Redesigning a minibinder against MecI

The surface we set out to examine lies on MecI, the bacterial methicillin resistance regulatory protein. It is built from helices, loops and a little strand, and mixes charged, polar and hydrophobic side chains.

The target sequence: MSDHQPIKPTETELEILQILWEHGPQTVRFVNEKQNEMKEVGYTTTLKIMQIMAEKNFIAADKTNRSHVYQALLPEEATQKQLLDKFLDTTFRGSAMKLVMQALGNHRTSEEELNQIRNLLDKLEGGQK

The starting binder, 67 residues long: PFFFFFFSGEERRYFLIYQLKYFPERFGGNMTDDQILDAFDRYMKSFGFELDEDDIDILEAALEARR

Nothing here was measured: every structure was computed, and every binding outcome inferred from those predictions. At each step a script made replacements in the incumbent, the best design so far. Residues belong to the binder unless marked as the target's or MecI's.

Step 1. We began with D34M, L51R, D52R and I56L, and predicted binding moved downward. The loop before helix 3 became more positive and helix 2 lost an acid. Neither the start nor this variant could be placed reliably on MecI, so contacts offered no explanation.

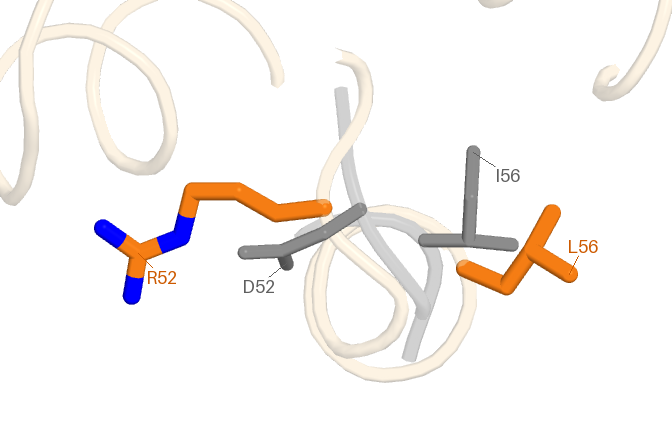
I56L and D52R, with the old binder overlaid on the new pose, old side chains gray, new ones orange, and target residues, blue in close-ups, too distant to appear. Only one of the repeated predictions is pictured each time, with dashes for its possible hydrogen bonds; the text goes by what most predictions agree on, which may be fewer bonds.

Step 2. With D52Y and E53Y applied, the association was expected to weaken. Aromatic rings displaced acids at the entrance to helix 3, but there was still no trustworthy pose to interpret.

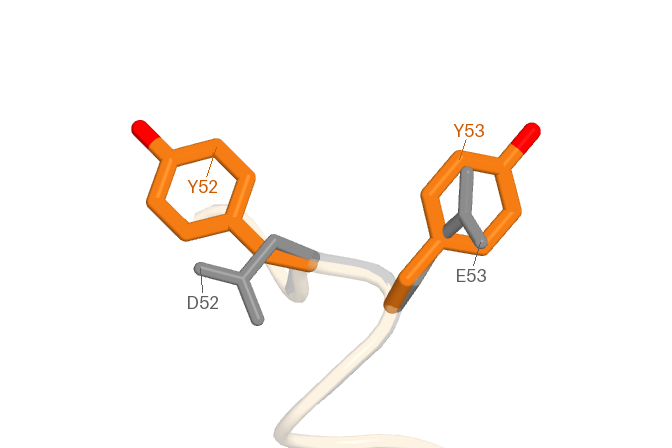
E53Y and D52Y, with the old binder overlaid on the new pose.

Step 3. The D34M and D38P variant was compared with the incumbent, and its predicted binding was judged worse. Proline might have disturbed helix 2, although the binder's placement remained uncertain.

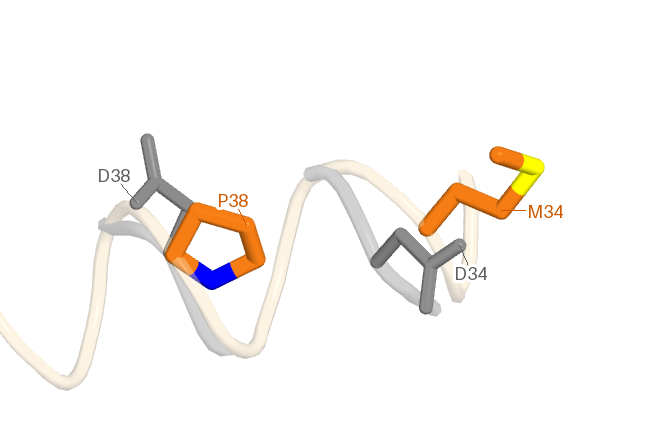
D38P and D34M, with the old binder overlaid on the new pose.

Step 4. Together, E50K, E53D, I56V and E60D destabilized the modelled complex. A loop charge was reversed and side chains in helix 3 were shortened, again without reliable contacts to explain the result.

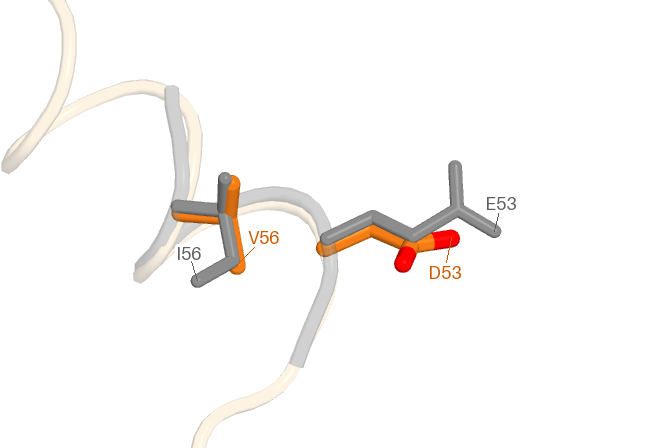
E53D and I56V, with the old binder overlaid on the new pose.

Step 5. For G9D and E25R, the result was a predicted gain over the incumbent. A credible pose emerged, with D9 in helix 1 forming a salt bridge to target R66. R25, in a loop, made no lasting contact. The bridge offered the simplest explanation, though neither replacement was tested alone. Both were carried forward.

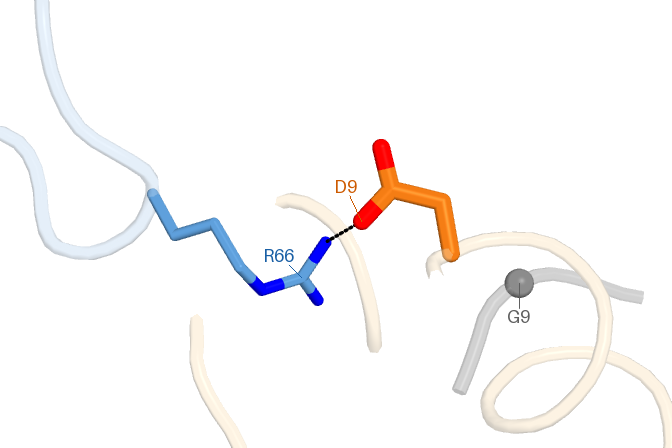
G9D beside target R66.

Step 6. The variant carrying D38N, K45L, E50D and D55G was predicted to bind less tightly. N38 kept the aspartate's contacts with target G42, Y43 and T44. L45 removed a positive charge near target R29, and D50 bridged to that arginine, but G55 gave up a salt bridge to target R66. That loss, glycine's flexibility in helix 3, or neutralizing position 38 may have outweighed the benefits.

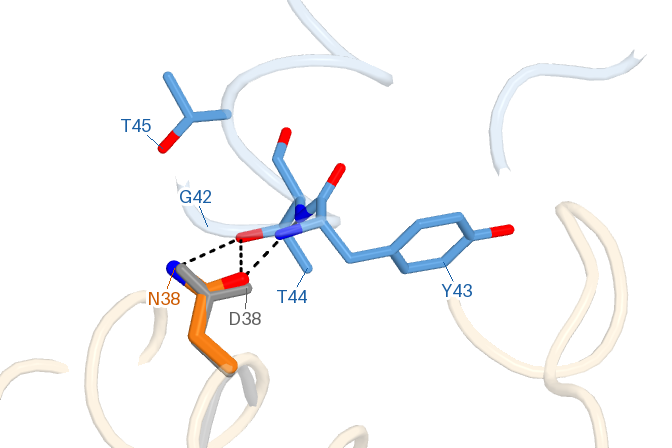
D38N beside target G42, Y43, T44 and T45.

Step 7. Next came L37I, K45L, D52E and D57P, and predicted binding moved sharply upward. I37 settled against target T44, which leucine had only grazed, and L45 removed the like charge near target R29. The longer E52 kept the salt bridge to target R66 and also reached target S67.

P57 had no stable contact, but nearby the backbones of E53 and D54 now hydrogen-bonded to that of target R66, while D55 lost its bridge. A closer fit against this target loop plausibly helped. All four replacements entered the incumbent.

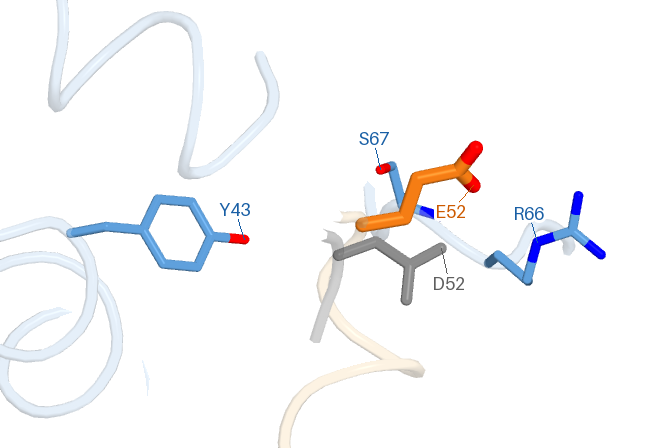
D52E with target Y43, R66 and S67.

Step 8. With I17T, S46R, E52Y and E53P applied, binding was expected to stay about the same. Positions 17 and 46 lay outside the interface. Y52 still rested against target R66 and S67, without the salt bridge. P53 surrendered hydrogen bonds to target R66, H68 and Y70 but lay against target L47, S67 and H68. New packing by L45 and I56 perhaps compensated. The incumbent stayed.

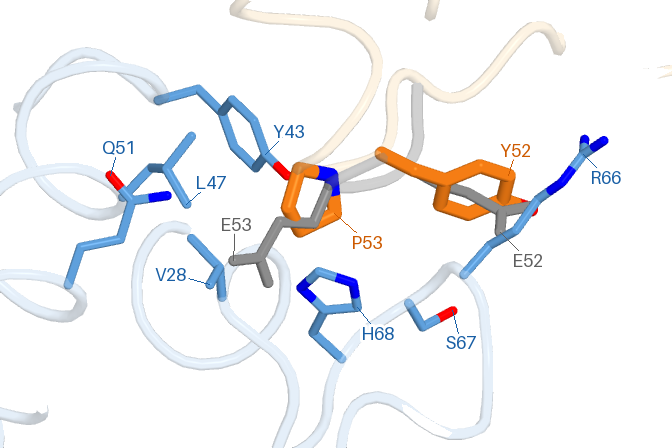
E53P and E52Y near target L47, R66, S67 and H68.

Step 9. The R12Y and I56L variant was judged far worse in predicted binding. R12 had leaned on target R66 despite their like charges, whereas tyrosine hardly reached it. L56 still touched target Y43 and L47, yet E53 and D54 lost their backbone bonds to target R66. Either the missing arginine or leucine's different branching could have shifted the fit.

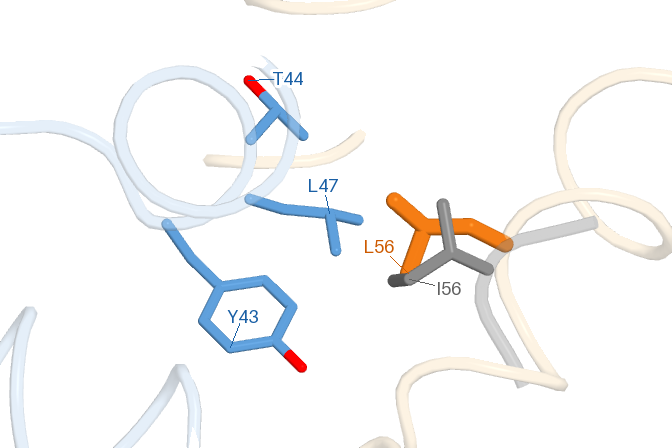
I56L with target Y43, T44 and L47.

Step 10. R13A, E52D, E53P and D54E greatly destabilized the computed complex. Position 13 had no lasting contact. The shorter D52 no longer reached target S67, and positions 53 and 54 lost their backbone bonds to target R66, although E54 and D55 gained salt bridges to it. Since E53P had been tolerated in step 8, suspicion fell on its companions or the combination.

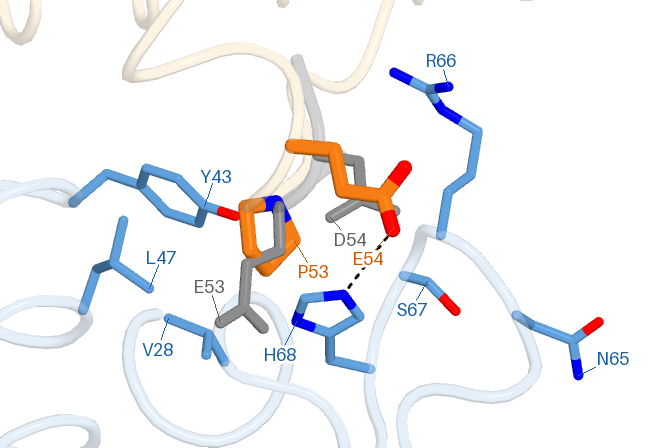
E53P and D54E near target N65, R66, S67 and H68.

Step 11. For E52D and D55L, the result was a large predicted loss. D52 lost both the contact with target S67 and the bridge to target R66. L55 lost the aspartate's faint touch on that arginine, and the backbone bonds from E53 and D54 disappeared. This fitted a preference for glutamate over aspartate at 52, though removing the acid at 55 might also have mattered.

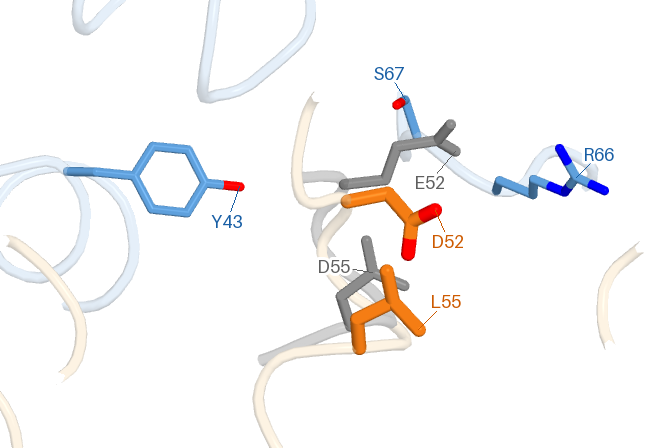
E52D and D55L with target Y43, R66 and S67.

Step 12. The R12S and D38N variant was predicted to bind far less tightly. Serine did not reach target R66, which also lost its bridge to E52 and its backbone bond to E53. N38 again preserved the contacts in helix 2. Still, a neutral amide generally accepts hydrogen bonds less strongly than a carboxylate, so either replacement could have been costly.

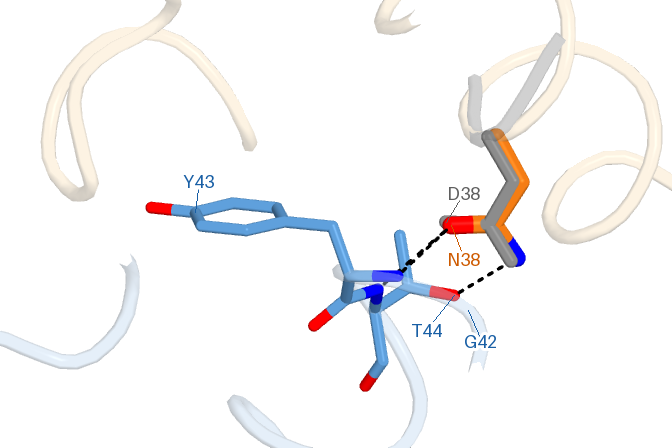
D38N with target G42, Y43 and T44.

Step 13. Then came E53N and D54P, and predicted binding moved steeply downward. The original acids had hydrogen-bonded to target H68, with E53 also reaching target Y70. The variant had no dependable pose. Proline lacks a backbone amide hydrogen, which may have prevented position 54 from pairing with target R66.

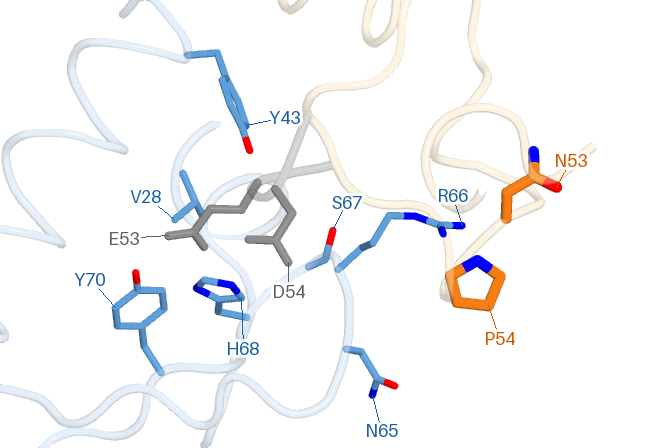
E53N and D54P, overlaid on the earlier pose near target R66, S67, H68 and Y70.

Step 14. With E50I and D55A applied, binding was expected to weaken greatly. Isoleucine removed an acid near target E33 but only brushed target R29, against which E50 had rested. A55 made no stable contact, while E52 let go of target S67 and D54 of target H68. The replaced acids may have helped position their neighbours between the target's arginines.

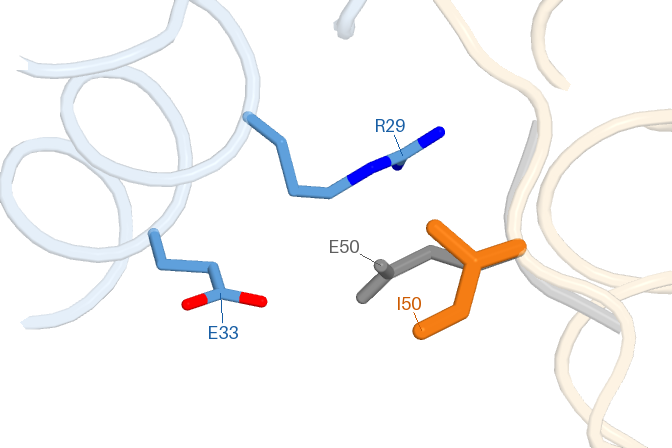
E50I with target R29 and E33.

Step 15. Set against the incumbent, the D38Y and E53H variant was judged far worse in modelled binding. It could not be positioned with confidence. D38 had hydrogen-bonded to target Y43 and T44, and E53 to target H68 and Y70, so substituting rings for these acids may have disrupted both patches.

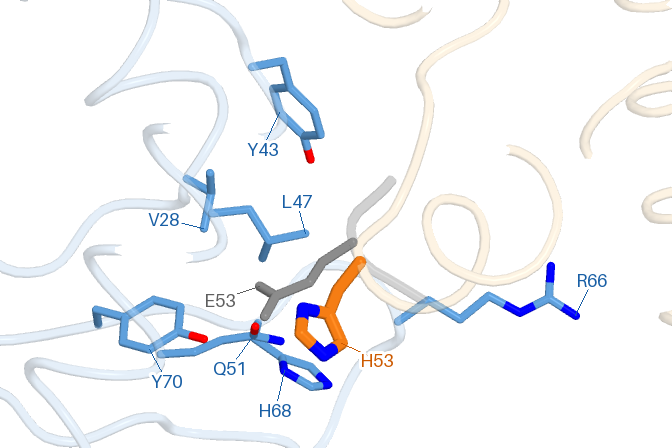
E53H near target Y43, L47, H68 and Y70.

Step 16. Q19R and E53P left the predicted stability of the complex about unchanged. Position 19 stayed clear of MecI. P53 kept its packing against target L47 and H68, while the backbone bonds from 53 and 54 to target R66 vanished, as did the E52 salt bridge. Those bonds therefore seemed replaceable, perhaps offset by L45 meeting target R29 and E52 hydrogen-bonding to target S67. Neither replacement was kept.

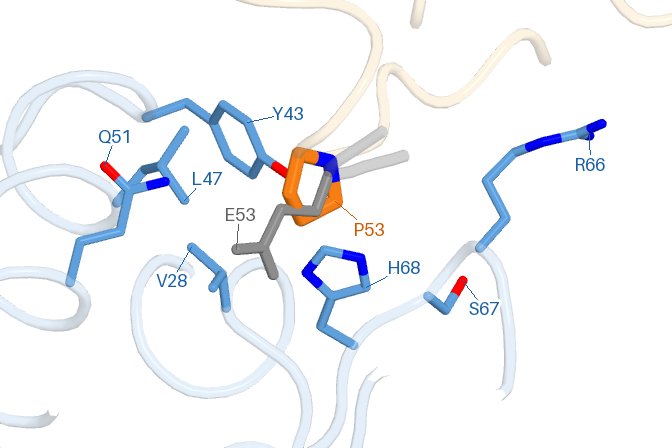
E53P near target L47, R66, S67 and H68.

Step 17. For Y22A and F47H, the result was a predicted gain. Neither position, in helices 1 and 2 respectively, had steady contact with MecI before or after. Elsewhere, E53 gained a hydrogen bond to the backbone of target H68, and E50 no longer sat close to the like charge of target E33. The effect was presumably indirect, and the contacts did not reveal its origin. Both replacements were kept.

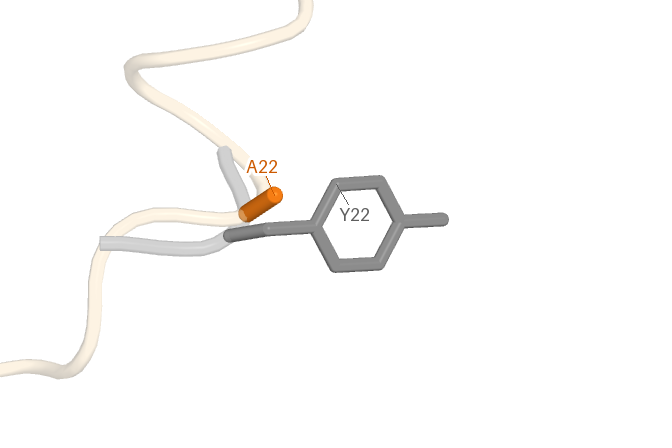
Y22A, with no target residue near enough to draw.

That variant was the best overall, with far better predicted binding than the start and a confidently modelled interface. It carried G9D, Y22A, E25R, L37I, K45L, F47H, D52E and D57P.

The final sequence: PFFFFFFSDEERRYFLIYQLKAFPRRFGGNMTDDQIIDAFDRYMLSHGFELEEDDIPILEAALEARR

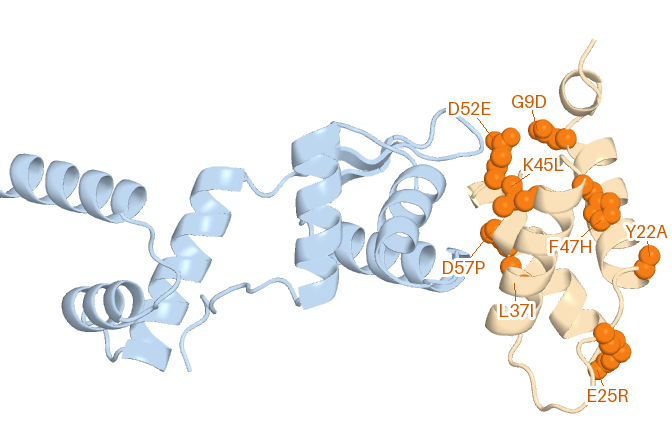
The whole final complex, with MecI pale blue, the binder pale orange, and side chains that differ from the start as orange spheres.

So what did MecI want from a binder? Replacements always came in groups, so each preference remained an inference. Above all, the predictions favored an acidic face around target R66: aspartate at 9, glutamate at 52, and aspartate at 54 reaching target H68, with arginine at 12 packed alongside. Position 53 suited a side chain that could lie against target L47 and H68, with glutamate adding hydrogen bonds and proline sometimes tolerated.

Along helix 2, they favored aspartate at 38 against the backbone of target Y43 and T44, and D34 facing target K48. D41 and the loop's E50 answered target R29. Isoleucines supplied packing, at 37 against target T44 and at 56 against target Y43 and L47.

The predictions argued against shortening E52, replacing R12 or D54, or removing the acids at 38 and 55. Extra salt bridges did not guarantee a predicted gain, and the fit around the target's R66 loop appeared to matter along with charge.